The starting design is a 94-residue helical minibinder set against a gamma-glutamylcyclotransferase from Oscillospiraceae. All structures and binding outcomes described here come from computational prediction, not from measurement.

Target sequence: MSFYIAYGSNLNLEQMALRCPGAKPAGAGALSGYRLAFRGAARGYYLTLLPKPEGSVPIGIWEVTPENLEKLEEYEGYPEFYYKTELDVSFKDSSTGESRRERALIYIMRESYGPGAPTEEYYQGCLEGFRSFGLDTAGLEEAYREVTD

Starting design: MSERAVRAVREAVVLLAIALRQGRDGSELMRAFAEKHKENRLELAKIANEYARSSEKLAELMRENGIEISEEEVERLKKYVDRLKDRLLAGTSI

Co-folded model of the target and the binder:
């Protein structure tokens, strides 16, 4: 098992169970220095992280299997759509309530893609995921307004 | 789950079974299906997952369509349907 950072629809418990059978929620935290944005192109529009020095993005942490890691590469269109990296992340363990710090995998969209609106299905799935992990939705809602207003 | 979504997945599974028996891998069929239904991929993926996990559902669907299929072919068809599920979920995660 290894750790994976979700900030979009992979926070959605039902969707993650379909994508990554055997993955387990580990906890919730935040990433400093980023903001949420919807970007993409012909493939569609999805969440990513953009630099913002004073910004913070709420996140969920999953424990994932090696098989889950292989599926995630396919789902994220790696390496052409999203690239991946590892970060040290602090989060509140959902089973113990204690703070943990783990090295975790994250996907970030390549910078060549531009802003645009997601489907309503994608956006609602993300909202549901945020609620399931108990995450504040303000940043997600702001990102959505930027591409729909 | 809508009856239209269930019908669409069942039709795709039958076409995948035909492709399997013809020695084709079904990749173009899966791509076309996912593109045709890009606004409804998650619902379709849920239905496809039910079929990918049930030899009984697949065998019943084949009988309904007059397709004789061996236990070995059913197991291979499950893999095809699992790949269809994966294709439907591609570009929808993060």
């Amino acid at each position: 098992m290894s750790f994976y950072i979700a900030y979009g629809s992979n926070l959605n418990l039902e969707q993650m169970a379909l994508r990554c059978p055997g993955a387990k929620p580990a906890g919730a935290g935040a990433l400093s220095g980023y903001r949420l944005a919807f970007r993409g192109a012909a493939r569609g529009y999805y969440l990513t992280l953009l630099p913002k020095p004073e910004g913070s993005v709420p996140i969920g942490i999953w424990e994932v299997t090696p098989e889950n890691l292989e599926k995630l590469e396919e789902y994220e269109g790696y390496p052409e759509f999203y690239y991946k990296t590892e970060l040290d992340v602090s989060f509140k363990d959902s089973s113990t309530g204690e703070s943990r710090r783990e090295r975790a995998l994250i996907y970030i969209m390549r910078e060549s893609y531009g802003p645009g609106a997601p489907t309503e299905e994608y956006y609602q799935g993300c909202l549901e995921g945020f609620r399931s992990f108990g995450l504040d939705t303000a940043g997600l809602e702001e990102a959505y307004r930027e591409v729909t207003d | 789950m809508s009856e239209r979504a269930v019908r669409a997945v069942r039709e795709a599974v039958v076409l995948l079974a035909i492709a399997l028996r013809q020695g084709r891998d079904g990749s173009e069929l899966m791509r076309a299906f996912a593109e045709k239904h890009k606004e409804n991929r998650l619902e379709l993926a849920k239905i496809a997952n039910e079929y990918a996990r049930s030899s009984e559902k697949l065998a019943e669907l084949m009988r309904e369509n007059g397709i004789e299929i061996s236990e070995e072919e059913v197991e291979r068809l499950k893999k095809y349907v699992d790949r269809l599920k994966d294709r439907l979920l591609a570009g929808t995660s993060i």

The binder meets the target with two helices and its C-terminal tail. From the third helix, Leu42 and Asn49 rest against target Gln15 and Leu18, while Lys46 forms a salt bridge with target Glu14. From the fifth, Asp82 and Asp86 pair with target Lys71, and Leu89 lies against target Leu18, Arg19 and Tyr75. The tail, Gly91 to Ile94, makes hydrogen bonds largely through its backbone and ends among target Tyr7, Glu76 and Tyr82.

The first variant, N40H, makes no predicted difference to complex formation. Asn40 sits in a binder loop and only grazes target Glu121, and histidine finds no lasting partner. With little contact to gain or lose, the starting design stays.

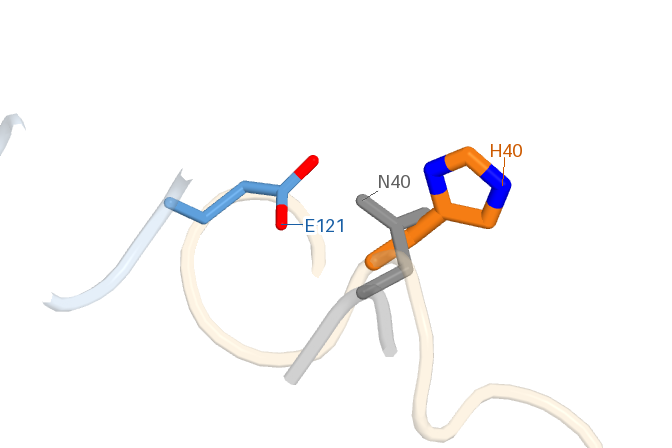
N40H beside target Glu121, with the old side chain in gray, the new one in orange and the target's residues in blue. Here and below, any dashes link polar atoms that lie close in one sampled model; the discussion ignores those that don't recur across predictions.

Judged against the starting design, D82N also leaves predicted binding about the same and is not kept. Removing this charge from the fifth helix reduces the salt bridge with target Lys71 to a glancing contact. Binder Lys85 loses its hydrogen bond to target Leu18, while binder Ile94 gains one to target Gly8. The bridge appears dispensable, perhaps because binder Asp86 pairs with the same lysine.

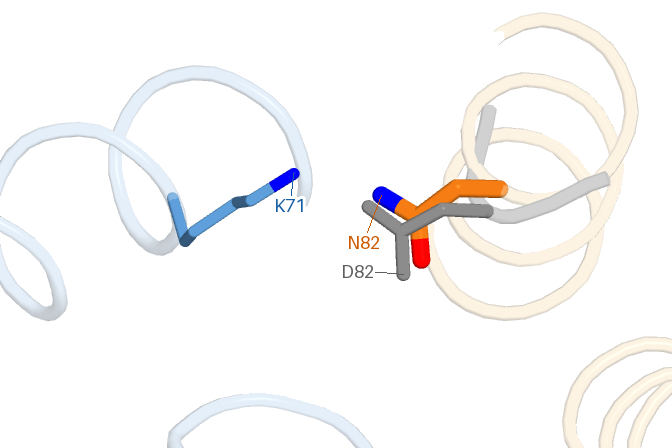
D82N beside target Lys71.

The prediction places I94V above the starting design, making it the best design so far. The terminal isoleucine touches target Tyr7, Glu76 and Tyr82 and bonds backbone to backbone with Asn10. Valine, one carbon smaller, stays against both tyrosines, reaches target Leu47, and bonds through its backbone to Tyr7, Gly8 and Glu76. The neighboring binder Ser93 gains a hydrogen bond to target Tyr122. The smaller side chain probably lets the tail seat more snugly.

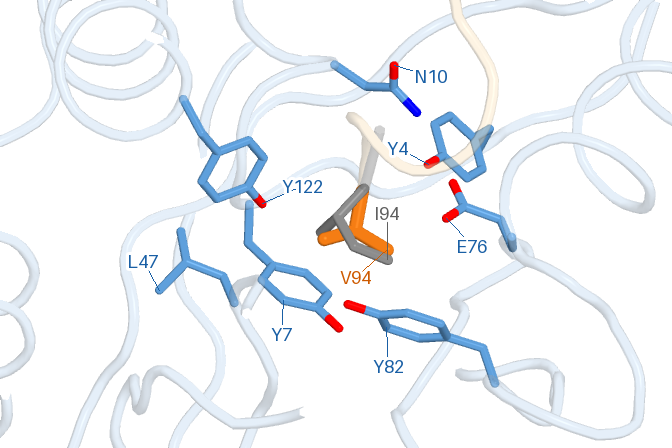
I94V among target Tyr7, Asn10, Leu47, Glu76 and Tyr82.

N40G has no appreciable consequence for modelled binding and is set aside. Asparagine has no steady partner in this design, and glycine merely brushes target Glu121. Binder Thr92 loses its backbone bonds to target Ser9 and Arg19, at no apparent cost.

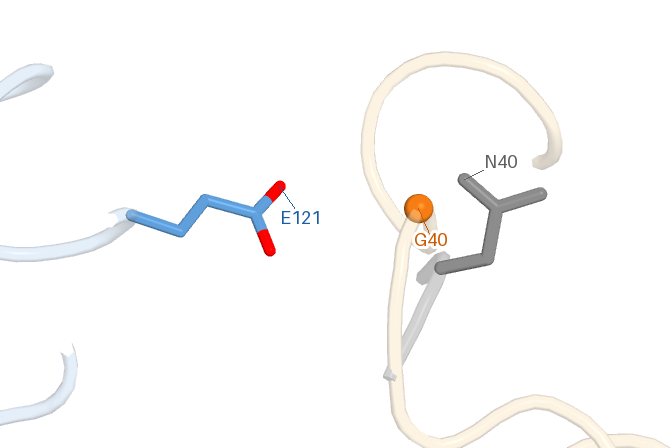
N40G beside target Glu121.

Compared with the best design so far, V94L confers weaker predicted binding. Leucine touches target Tyr46 and Glu76, but gives up valine's backbone bonds and its contacts with Tyr7, Leu47 and Tyr82. The longer side chain seems to pull the terminus out of its pocket.

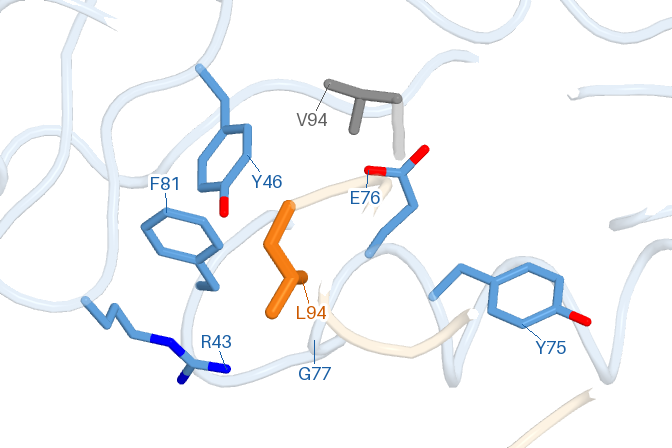
V94L near target Tyr46, Tyr75 and Glu76, with the old binder laid onto the new pose.

V94F is computed to fall below the best design so far. The ring lies against target Glu76 and Tyr82, but the backbone now bonds to Ser9 in place of Tyr7 and Gly8. Binder Ser93 gains contact with target Tyr75 and loses its bond to Tyr122. Although tyrosines surround the site, an aromatic side chain appears too bulky to preserve the tail's alignment.

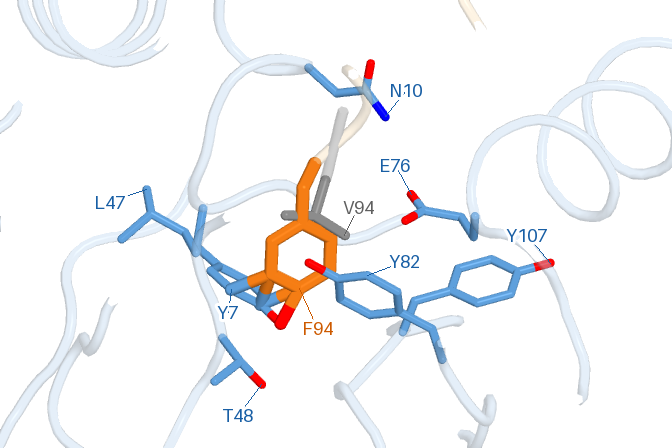
V94F among target Tyr7, Leu47, Glu76 and Tyr82.

For A45D, the predicted consequence is a loss of binding. Ala45, in the third helix, lightly touches target Leu18, whereas the aspartate variant cannot be placed on the target with confidence. A charge beside a hydrophobic side chain may be costly, but there are no dependable contacts to support that explanation.

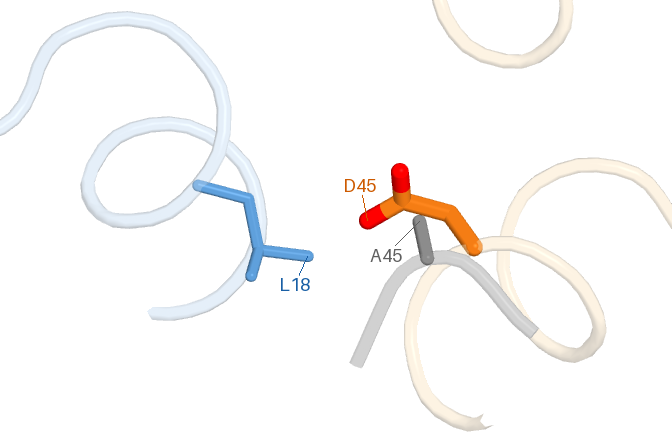
A45D beside target Leu18.

Judged against the best design so far, T92G greatly improves predicted binding and is carried forward with I94V. Threonine in the tail bonds to target Ser9 and Arg19, while glycine bonds through its backbone to Tyr75 and Tyr122. The neighbors adjust as well: binder Ser93 gains a backbone bond to target Asn10, binder Leu89 gains one to Arg19, and binder Ala90 replaces Leu89 against Tyr75. Binder Lys85 also loses its unfavorable proximity to target Lys71. Glycine takes little room and permits unusual backbone angles, which probably lets the whole tail settle.

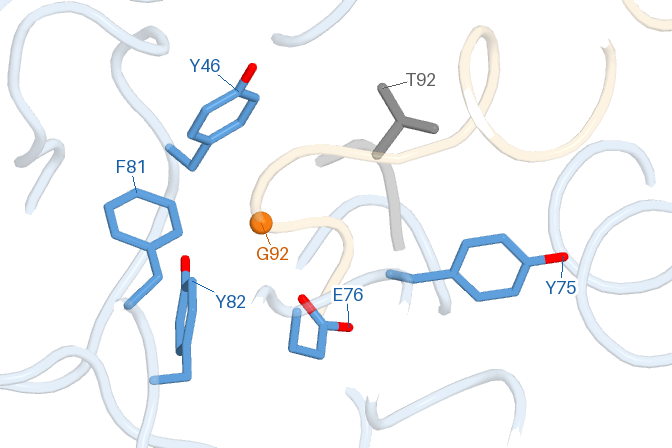
T92G near target Tyr46, Tyr75 and Glu76, with the old binder laid onto the new pose.

Tried with this glycine in place, V94L lands far below the best design so far in the prediction. This time leucine stays in the pocket, touching target Tyr4, Tyr7, Glu76, Tyr82 and Tyr107 and making backbone bonds to Gly8 and Ser9. However, valine's contact with Leu47 and bond to Tyr7 are gone, as is the bond from binder Gly92 to target Tyr75. Broader contact seems not to repay a shifted backbone.

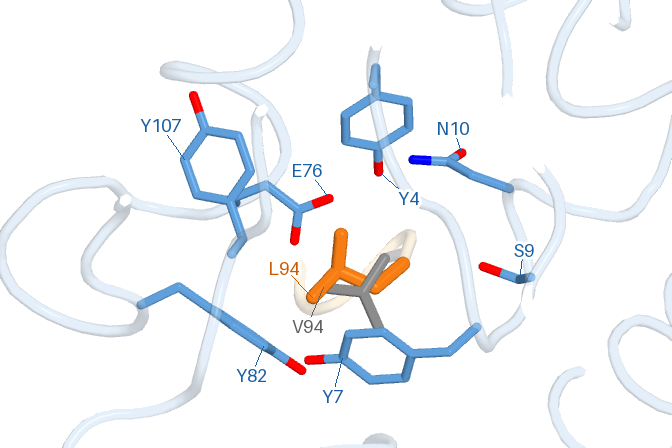
V94L among target Tyr4, Tyr7, Glu76, Tyr82 and Tyr107.

S93I brings a large loss in expected binding. Ser93 bonds to target Asn10 and Glu76 through its hydroxyl, and to Ser9, Asn10 and Glu76 through its backbone. Isoleucine has no hydroxyl; it keeps the Ser9 bonds and finds Tyr75 and Tyr122, but abandons Asn10 and Glu76. Farther away, binder Glu39 and Arg41 let go of target Thr119 and Glu121. This polar site appears to need a small hydrogen-bonding side chain.

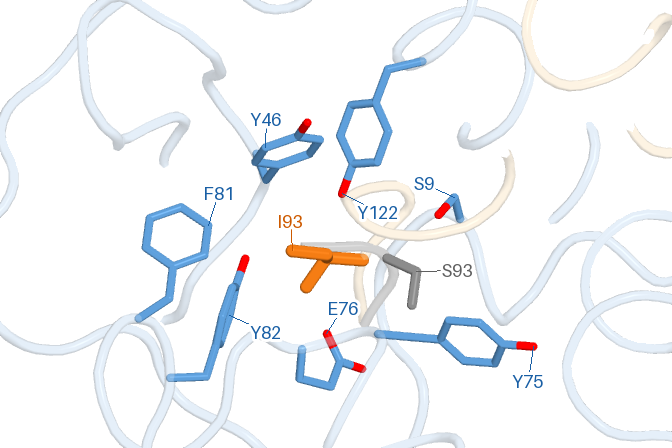
S93I among target Ser9, Tyr75, Glu76 and Tyr122.

Relative to the best design so far, G92F sharply diminishes predicted binding. The ring rests on target Tyr46, but glycine's backbone bonds to Tyr75 and Tyr122 disappear, along with the bond from binder Leu89 to target Arg19. A side chain here probably keeps the backbone from approaching those partners.

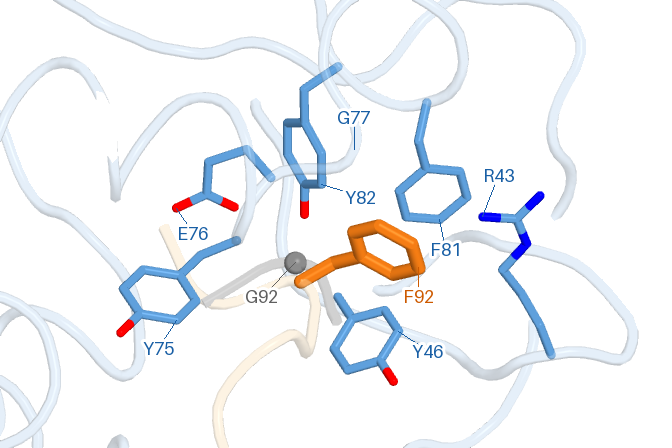
G92F near target Tyr46, Tyr75 and Glu76.

The prediction puts N49F below the best design so far. Asparagine and phenylalanine both lie against target Leu18 from the third helix, so the ring adds no new partner. Binder Asp86 gains contact with target Lys71, and binder Lys85 comes near that like charge again. These small shifts do not clearly explain the loss.

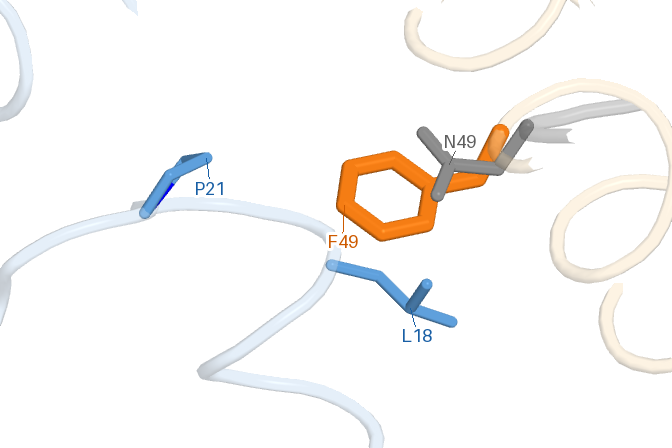
N49F beside target Leu18 and Pro21.

For complex formation, V94W means a large predicted loss. Tryptophan makes none of valine's pocket contacts and only skims target Arg43 and Tyr46. Binder Gly92 and Ser93 also lose bonds to target Tyr122 and Ser9, respectively. The indole seems too large to enter, and it unsettles the residues before it.

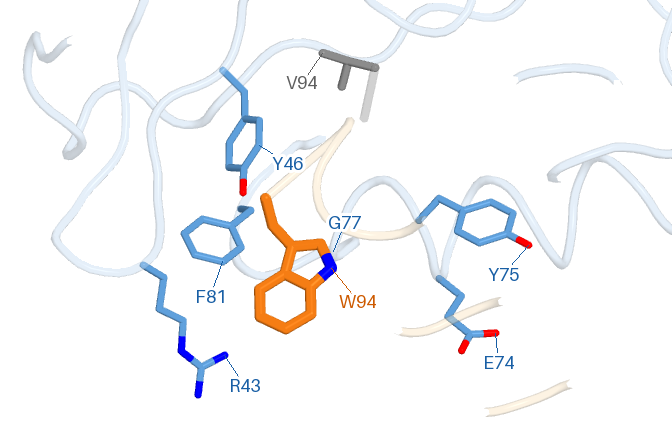
V94W near target Arg43 and Tyr46, with the old binder laid onto the new pose.

Judged against the best design so far, K38P confers no real change in predicted binding and is not adopted. Lysine and proline alike make only faint contact with target Thr119 and Glu121. This peripheral binder loop apparently tolerates both the lost charge and the stiffer backbone.

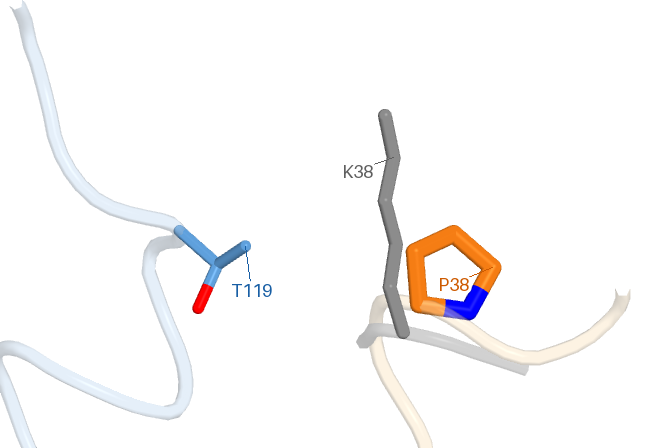
K38P beside target Thr119.

G92M is modelled as far below the best design so far. Methionine trades glycine's backbone bonds for slight contact with target Arg19, Tyr46 and Tyr122, and binder Glu39, Arg41 and Leu89 each lose an interaction. Since a flexible side chain fares poorly too, the likely problem is having a side chain here at all.

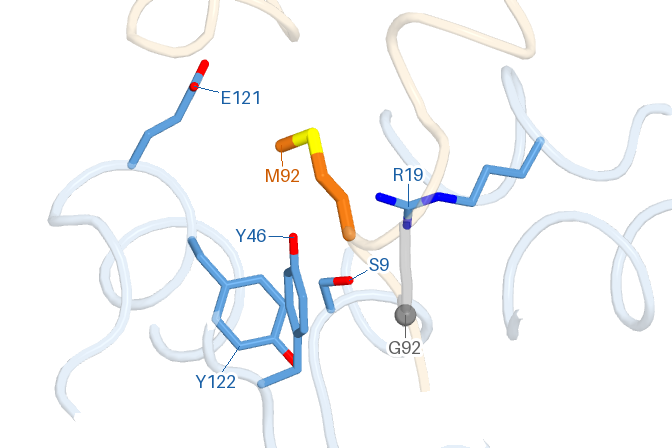
G92M near target Arg19, Tyr46 and Tyr122, with the old binder laid onto the new pose.

V94I, which restores the original residue, results in a loss of predicted binding. Isoleucine keeps valine's backbone bonds and adds contact with target Glu76 and Tyr107, but misses Leu47, as has every alternative to valine. Even one extra carbon seems to compromise the fit.

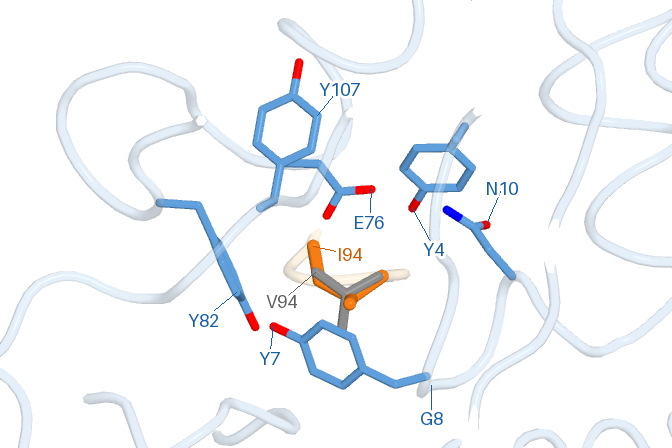
V94I among target Tyr7, Gly8, Glu76, Tyr82 and Tyr107.

Compared with the best design so far, L42I confers improved predicted binding and is kept. Both residues lie against target Gln15 from the third helix and bond through the backbone to Glu121, but isoleucine also presses against Glu121. Branching nearer the backbone may fill this space better at the same size.

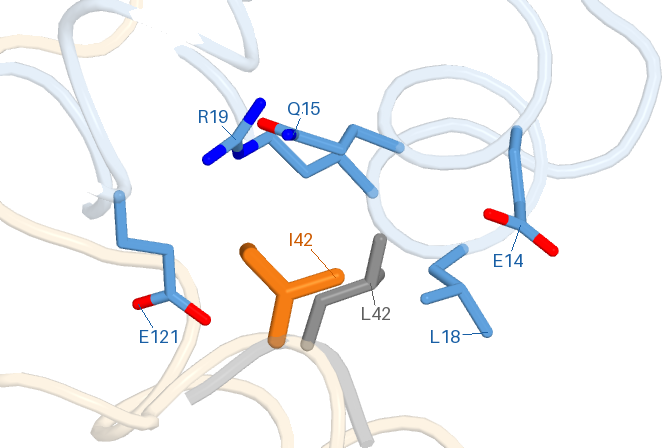
L42I among target Glu14, Gln15, Leu18 and Glu121.

The best design overall is therefore L42I/T92G/I94V. It is predicted to bind far better than the starting design, and its interface is modelled with confidence.

Final design: MSERAVRAVREAVVLLAIALRQGRDGSELMRAFAEKHKENRIELAKIANEYARSSEKLAELMRENGIEISEEEVERLKKYVDRLKDRLLAGGSV

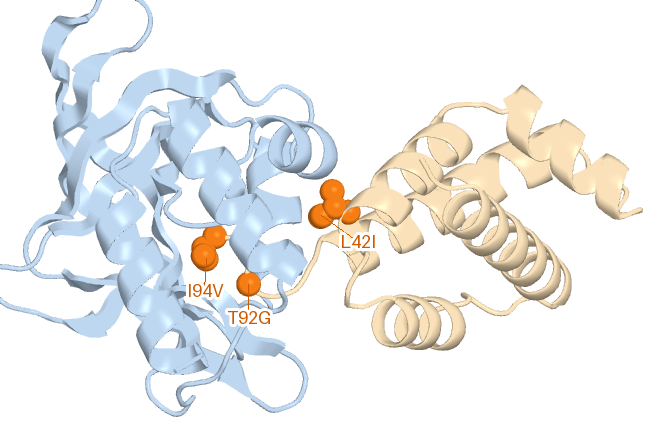
The whole final complex, with the target in pale blue, the binder in pale orange and the side chains that differ from the start as orange spheres.

For this target, the predictions favor above all a tail of small residues with its backbone available for hydrogen bonding. Binder position 92 does best as glycine, following Gly91 against target Tyr75. Position 93 favors serine, whose hydroxyl serves target Asn10 and Glu76. Position 94 favors valine, which fits among target Tyr7, Leu47 and Tyr82 while its backbone bonds to Tyr7 and Gly8.

The helices support this tail. Isoleucine is preferred at binder position 42, against target Gln15 and Glu121. Binder Lys46 and Asp86 form salt bridges with target Glu14 and Lys71, and binder Leu89 covers target Leu18, Arg19 and Tyr75, though these three binder residues are not varied here. The replacements at binder positions 38, 40 and 82 matter little. The predictions argue against a side chain at 92, a bulky hydrophobic residue at 93, anything larger than valine at 94, and aspartate at 45 or phenylalanine at 49, both facing target Leu18.